# Designing a minibinder against the catalytic subunit of molybdopterin synthase

Target sequence: MIDIQILESTLNTQEAIQAVSGVQCGALITFTGTVRDNTTGRKVLRLEYECYQAMALGQMKALAENALGQYNIQHISIHHRMGILIPGDIAVIIAVGSAHRADAFAACQYLIDTLKQTVPIWKKEVFTDGEVWVSAHS

Starting binder sequence: MSEEEKAKQHEAAIKYLKKLIEELEELYKKYGYDIPNKPEGREEVLDKVAEVYEKLEDPKDKEALGRIMNIAMISPDEGAIEKMKKILEENE

Structure prediction before any mutation:
């Protein structure tokens, strides 16, 4: 089961966990990506997330399909927030349900590492003294 | 879909990705490597990527497209085309 959402509203961690729950799953692993107040010593005022939504959804589905084929897992949920975020806000939630924890850990790491390299979601980091575009999870 | 049909789809995808890299190289000549800060350049890159995306079906090929797009859209430099070609080779 694959659950992919792109939202402008605050993400709900409980919804992502619930989507990957099931009686056949003995492990649920979640990754929560939050906005930090600095990048390489520069103070971050806000992040502005943008995406090409139709392709972003398609690419996230493809990523999840690849993970289902590579790891012994049952359920994947990926929720990503768009728009303006401030330090402490949740930008992304990845949840994985599997029979055994080793598979869920490995798949979750693959998902977050690969998402930042393949999905058309970008962020503009706004600092006190300038701004820069980066990949969503650099 | 049969394995033979999947192999032909992948072969076509490699050709589409190769052509995309060539077109992106032309856009770098037109706009330089400062495309992220030039709205017209960003639109042209995204349009070309979207055209290829619509032709791809295999998740592996879509992943390769995403990696190429990310290089082109975020902070491209003089090595960007070579990085894209390496992604294509690894997808072959």
């Amino acid at each position: 089961m694959i659950d992919i959402q792109i939202l402008e509203s605050t993400l709900n961690t409980q919804e992502a966990i619930q989507a990957v729950s099931g009686v056949q799953c003995g492990a649920l692993i979640t990754f929560t990506g939050t906005v930090r107040d600095n990048t390489t010593g520069r103070k971050v005022l806000r992040l502005e997330y943008e995406c090409y939504q139709a392709m972003a959804l398609g690419q996230m589905k493809a990523l999840a399909e690849n993970a289902l084929g590579q790891y012994n897992i049952q359920h994947i949920s990926i929720h990503h927030r768009m728009g303006i975020l401030i330090p402490g806000d949740i930008a992304v939630i990845i949840a994985v349900g599997s029979a055994h924890r080793a598979d869920a850990f490995a798949a979750c790491q693959y998902l977050i590492d690969t998402l930042k390299q393949t999905v058309p979601i970008w962020k503009k980091e706004v600092f006190t003294d300038g701004e820069v575009w980066v990949s969503a999870h650099s | 879909m049969s394995e033979e049909e999947k192999a032909k789809q992948h072969e076509a995808a490699i050709k589409y990705l190769k052509k995309l890299i060539e077109e992106l190289e032309e856009l770098y000549k037109k706009y330089g490597y400062d495309i992220p800060n030039k709205p017209e350049g960003r639109e042209e890159v995204l349009d070309k990527v979207a055209e290829v995306y619509e032709k791809l079906e295999d998740p592996k090929d879509k992943e390769a497209l995403g990696r190429i797009m990310n290089i082109a859209m975020i902070s491209p430099d003089e090595g960007a085309i070579e990085k894209m070609k390496k992604i294509l080779e690894e997808n072959e």

The target was the catalytic subunit of molybdopterin synthase from Bacteroidota, and the binder was a helical protein of 92 residues. The site on the target included a stretch from Glu50 to Gln59 and another from Lys116 to Trp122, together with the strand carrying Trp133, Val134 and Ser135. The binder met this surface mainly through its second and third helices.

All structures and outcomes below were computed, and remain plausible but untested predictions. Each candidate was compared with the parent sequence, meaning the best design up to that point.

## Along the third helix

The predicted verdict on E63P, in the binder's third helix, was unchanged binding. Glu63 had hydrogen-bonded to the target's Asn66 and Tyr110 and rested against Thr114 and Thr118, whereas proline retained only the Thr118 contact. The hydrogen bonds apparently contributed little, perhaps because water could satisfy these polar groups equally well. The edit was not kept.

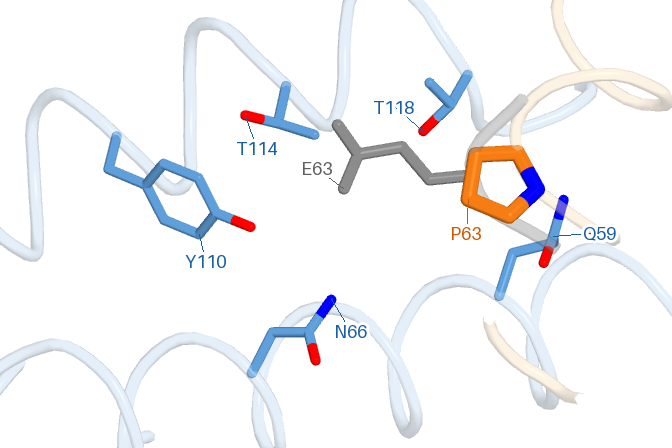
The E63P edit beside target residues Asn66, Tyr110, Thr114 and Thr118, with the old side chain in gray, the new one in orange and the target's residues in blue. Dashes in these pictures mark polar contacts in a single prediction; the text counts only contacts that most of the models share.

With L65E in the same helix and S75G in the loop after it, predicted binding weakened. The binder's Leu65 had lain against the target's Met55, and Ser75 had only grazed Trp133. This candidate could not be placed reliably on the target. A carboxylate would be a poor partner for methionine, but the added flexibility of glycine could also have mattered, and the two effects were not separated. Both edits were discarded.

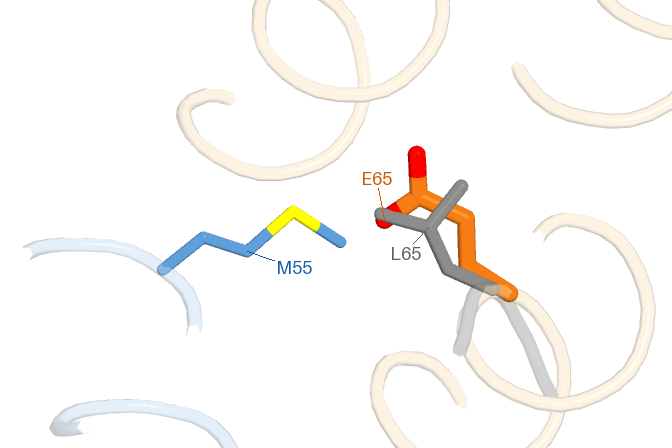
The L65E edit and the target's Met55.

The N70D candidate, altered further along the third helix, was judged inconsequential for predicted binding. The binder's Asn70 had touched the target's Gln117. Aspartate is similar in size but charged, and lacks the amide's hydrogen-bond donor. Its contacts could not be read because the modelled arrangement was uncertain, so this was weak evidence of tolerance, and asparagine stayed.

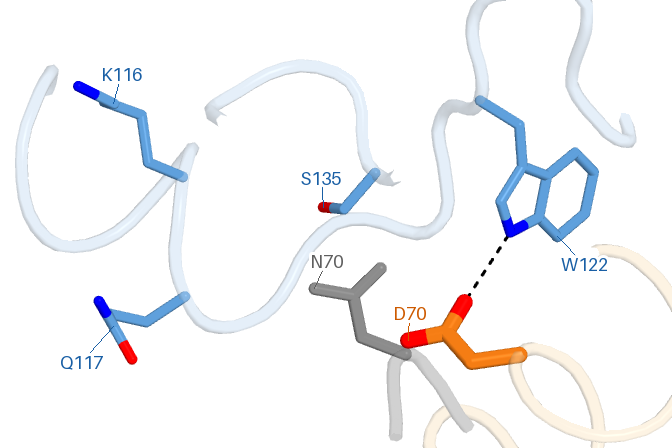
The N70D edit among target residues Lys116, Gln117, Trp122 and Ser135.

Put simply, M73R was predicted to leave the binder holding the target about as tightly as before. Near the end of the third helix, arginine lay against the target's Trp122 as methionine had, plausibly because its long chain and positive charge both suit an aromatic ring. The salt bridge from the binder's Arg42 to the target's Glu50 disappeared, and the edit was not adopted.

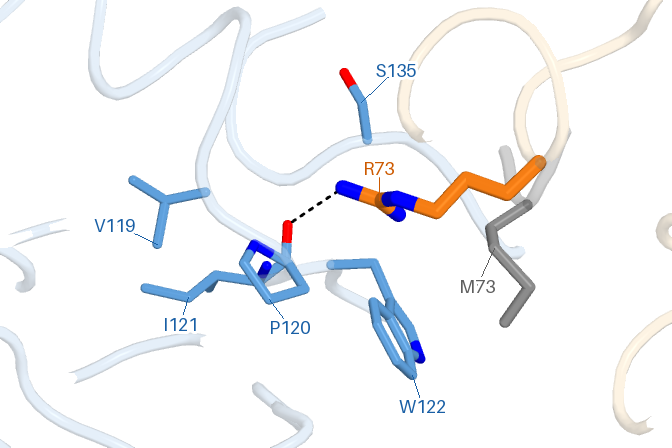
The M73R edit near the target's Pro120, Ile121 and Trp122.

With K62R, early in the third helix, the modelled complex seemed just as tightly bound. Arginine preserved a backbone hydrogen bond to the target's Gln59 but lost lysine's contact with the target's Ala62. Exchanging one long, positive side chain for another changed little, and the parent sequence was retained.

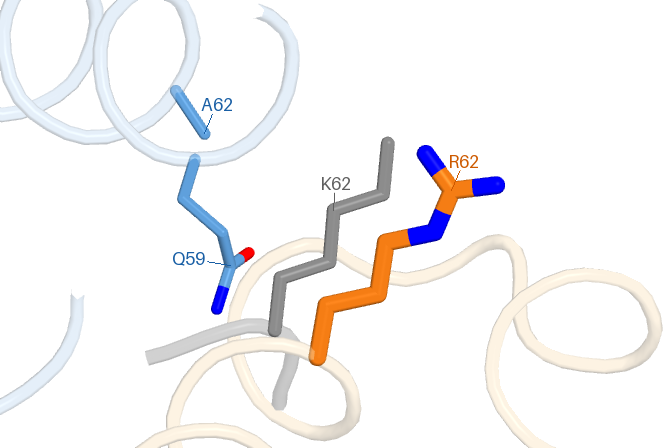
The K62R edit with target residues Gln59 and Ala62.

For the I74V candidate, binding was expected to increase relative to the parent sequence. At the end of the third helix, Ile74 had touched the target's Trp122, Val134 and Ser135; valine, one carbon smaller, kept the first two. The binder's Met69 also reached Tyr52 and its Asn70 hydrogen-bonded to Trp122, although some contacts with Met55, Gln59 and Gln117 were lost. The smaller side chain may have let the helix settle more comfortably. This candidate became the parent sequence.

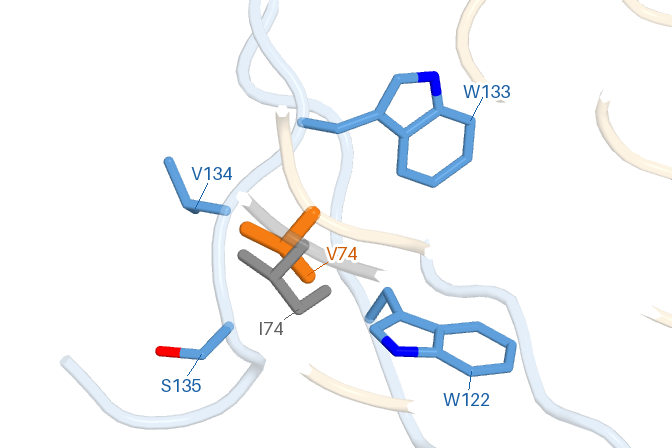
The I74V edit facing the target's Trp122, Trp133, Val134 and Ser135.

## The second helix and the target's Glu50 to Met55 stretch

For E54W, in the binder's second helix, the verdict was reduced predicted binding. Glu54 had made only glancing contact with the target's Tyr52, and the tryptophan candidate yielded no dependable model of the complex. The contacts therefore offered no explanation, and the edit was dropped.

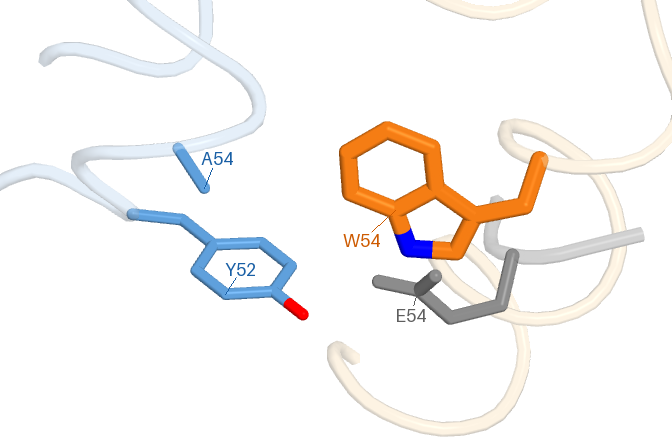
The E54W edit near target residues Tyr52 and Ala54.

With L46R, earlier in that helix, predicted binding improved. In the parent sequence, Leu46 had leaned on the target's Trp122, whereas arginine formed a salt bridge with Glu50. The binder's Ser75 also gained a hydrogen bond between its backbone and that of Trp133, while Asn70 and Val74 lost interactions with Trp122. Pairing with the acidic side chain probably outweighed the lost hydrophobic contact, and L46R was carried forward.

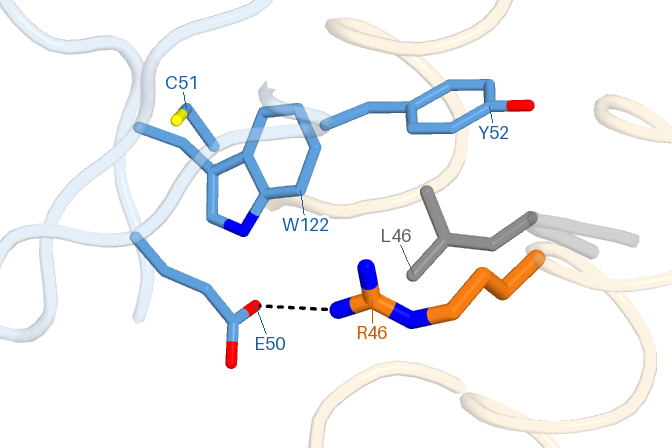
The L46R edit with the target's Glu50, Cys51, Tyr52 and Trp122.

The Y53I candidate, also altered in the second helix, was predicted to bind far more weakly. Isoleucine touched the same target residues as the binder's Tyr53, namely Tyr52 and Met55, so the identity of its partners did not explain the loss. A broad, flat ring may have covered this patch better than a short, branched chain could, and branching close to the backbone also suits helices less well than an unbranched start to the side chain. Tyrosine was retained.

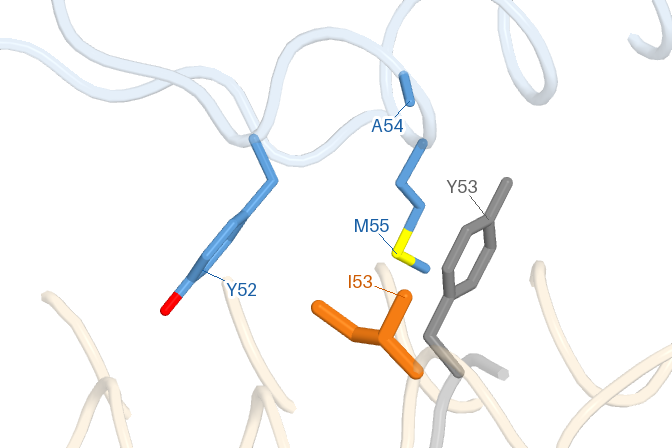
The Y53I edit against target residues Tyr52, Ala54 and Met55.

## The first helix and the contacts near Trp133

In short, Y28K was expected to leave the binder's grip on the target as it was. Neither tyrosine nor lysine at this position in the first helix made lasting contact with the target, which was consistent with the neutral outcome. The edit was not kept.

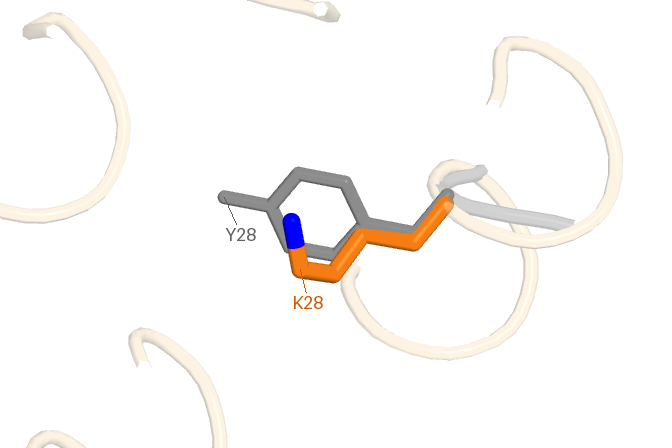
The Y28K edit, with no target residue close enough to be drawn.

With N37M and V74I together, the modelled complex seemed more loosely bound. In the loop before the binder's second helix, asparagine had skimmed the target's Trp133, and methionine only skimmed Trp133 and Glu131. Restoring isoleucine at position 74 exchanged a Trp133 contact for Trp122 and Ser135, and the binder's Ser75 lost its hydrogen bonds to the Trp133 backbone. The result agreed with the earlier preference for valine, although a contribution from N37M could not be excluded. Neither edit was adopted.

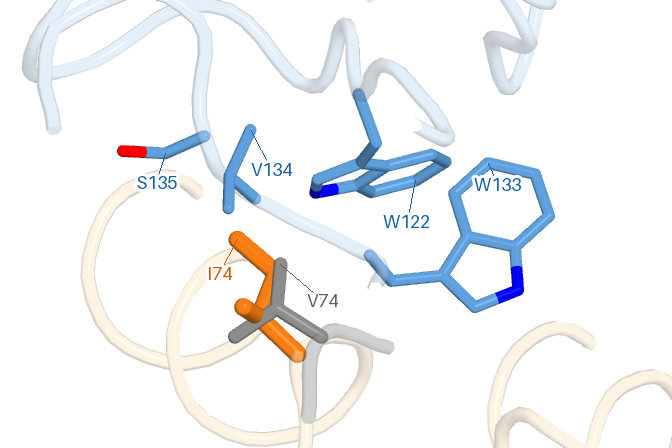
The V74I edit beside the target's Trp122, Trp133, Val134 and Ser135.

## The third helix across Met55, Gln59 and Trp122

Once K62D was introduced, binding was expected to fall below that of the parent sequence. The binder's Lys62 by then only brushed the target's Met55 and Gln59. The aspartate candidate made a backbone hydrogen bond to Gln59 but lost the bond between the backbones of the binder's Ser75 and the target's Trp133. A short, acidic side chain probably offered this partly nonpolar surface less than the longer lysine or arginine, and the edit was rejected.

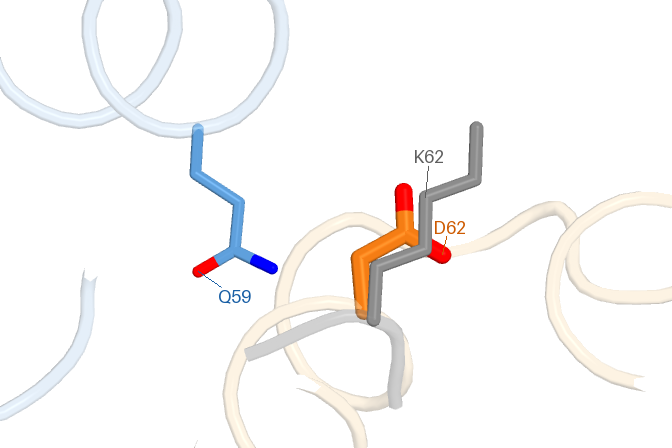
The K62D edit and the target's Gln59.

The predicted verdict on G66A and P76S together was greatly improved binding. In the binder's third helix, Gly66 had lightly approached the target's Met55, Gln59, Thr118 and Pro120, and alanine made firm contact with Gln59. Position 76, in the following loop, had no persistent target contact before or after. The binder's Val49 gained contact with Tyr52 and Val74 with Trp122, while Ser75 lost its hydrogen bonds to Trp133.

Alanine could have both filled a small gap and stabilized the helix, but removing proline could also have relaxed the loop. Neither edit was tested alone, and both entered the parent sequence.

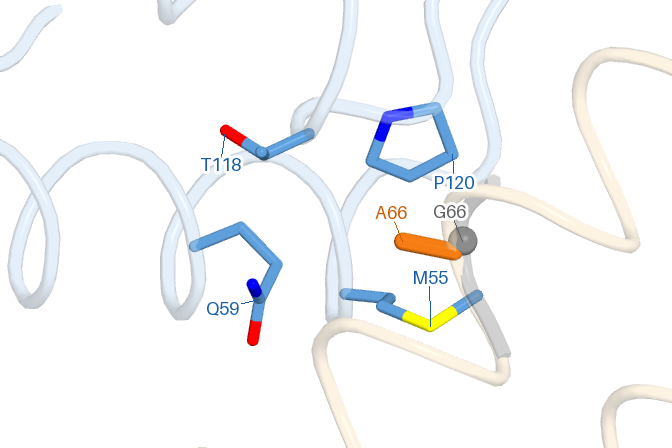
The G66A edit among target residues Met55, Gln59, Thr118 and Pro120.

With M73E, predicted binding weakened sharply. Glutamate still touched the target's Trp122, as the binder's Met73 had, but Val49 lost its contact with Tyr52. Since arginine had been tolerated here, charge as such was unlikely to be the problem. More plausibly, a negative charge was unwelcome beside the electron-rich indole ring and the target's nearby Glu50. Methionine remained.

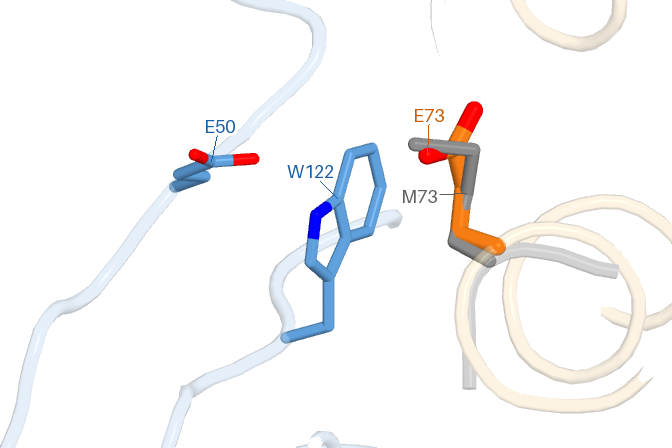
The M73E edit near the target's Glu50 and Trp122.

The K62I candidate was judged beneficial for predicted binding. Isoleucine turned lysine's marginal contacts with the target's Met55 and Gln59 into close ones, with no other contact changes. Taken with the neutral arginine and unfavorable aspartate edits, this suggested that nonpolar surface was more useful than charge at this binder position. The edit joined the parent sequence.

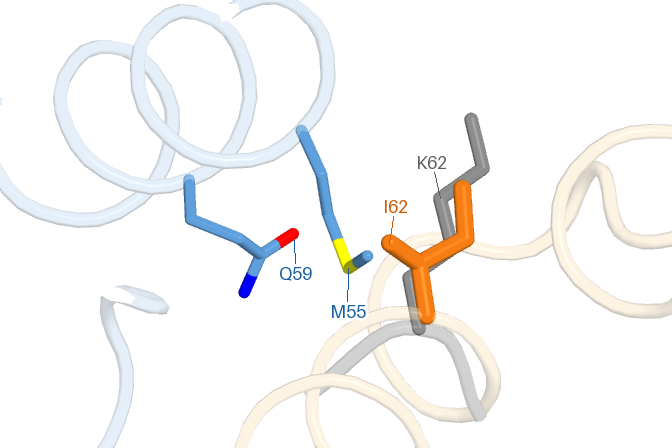
The K62I edit against target residues Met55 and Gln59.

Simply put, V74M was predicted to make the binder hold the target less tightly. Methionine kept valine's contacts with the target's Trp122 and Val134 but traded Trp133 for Ser135, and the binder's Asn70 lost a hydrogen bond to the Ile121 backbone. Like isoleucine, it may have been too large for the helix to sit well. Valine was retained.

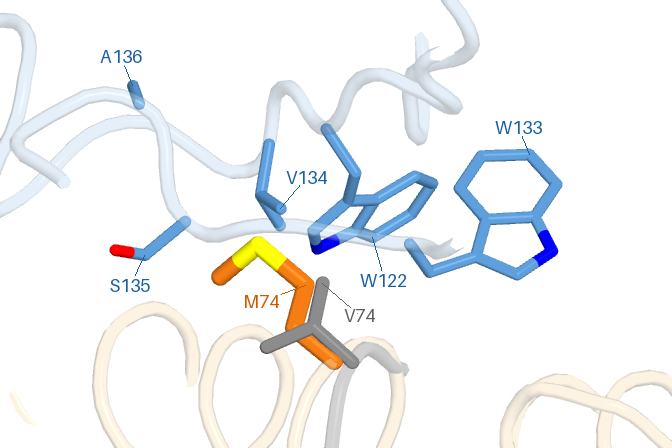
The V74M edit with the target's Trp122, Trp133, Val134, Ser135 and Ala136.

## The interface as a whole

The best design carried L46R, K62I, G66A, I74V and P76S. It was predicted to bind far better than the starting design, and its interface was modelled with confidence.

Final binder sequence: MSEEEKAKQHEAAIKYLKKLIEELEELYKKYGYDIPNKPEGREEVRDKVAEVYEKLEDPKDIEALARIMNIAMVSSDEGAIEKMKKILEENE

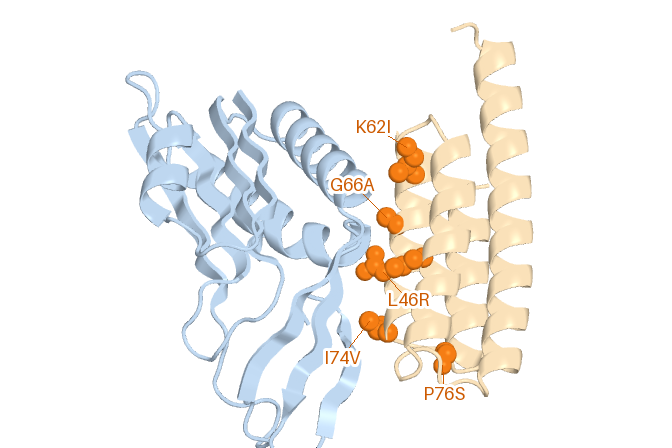
The final complex, with the target in pale blue, the binder in pale orange and the side chains that differ from the start as orange spheres.

The predictions favored a largely nonpolar binding face with a positively charged edge. The binder's Val49, Ala50, Tyr53 and Met69 covered the target's Tyr52, while Tyr53, Ile62 and Leu65 met Met55. Tyrosine was strongly preferred over isoleucine at position 53, and a hydrophobic side chain did best at 62. Alanine at 66, which lay against the target's Pro120 in the final model, was favored in combination with serine at 76.

Around the target's Trp122, the models favored methionine or arginine at binder position 73 and a compact valine at 74. The binder's Arg42 and Arg46 paired with the target's Glu50, and Asn70 hydrogen-bonded to the backbone of Val119 and Ile121. The predictions argued against acidic residues at binder positions 62 and 73, and possibly 65, against tryptophan at 54, and against side chains larger than valine at 74.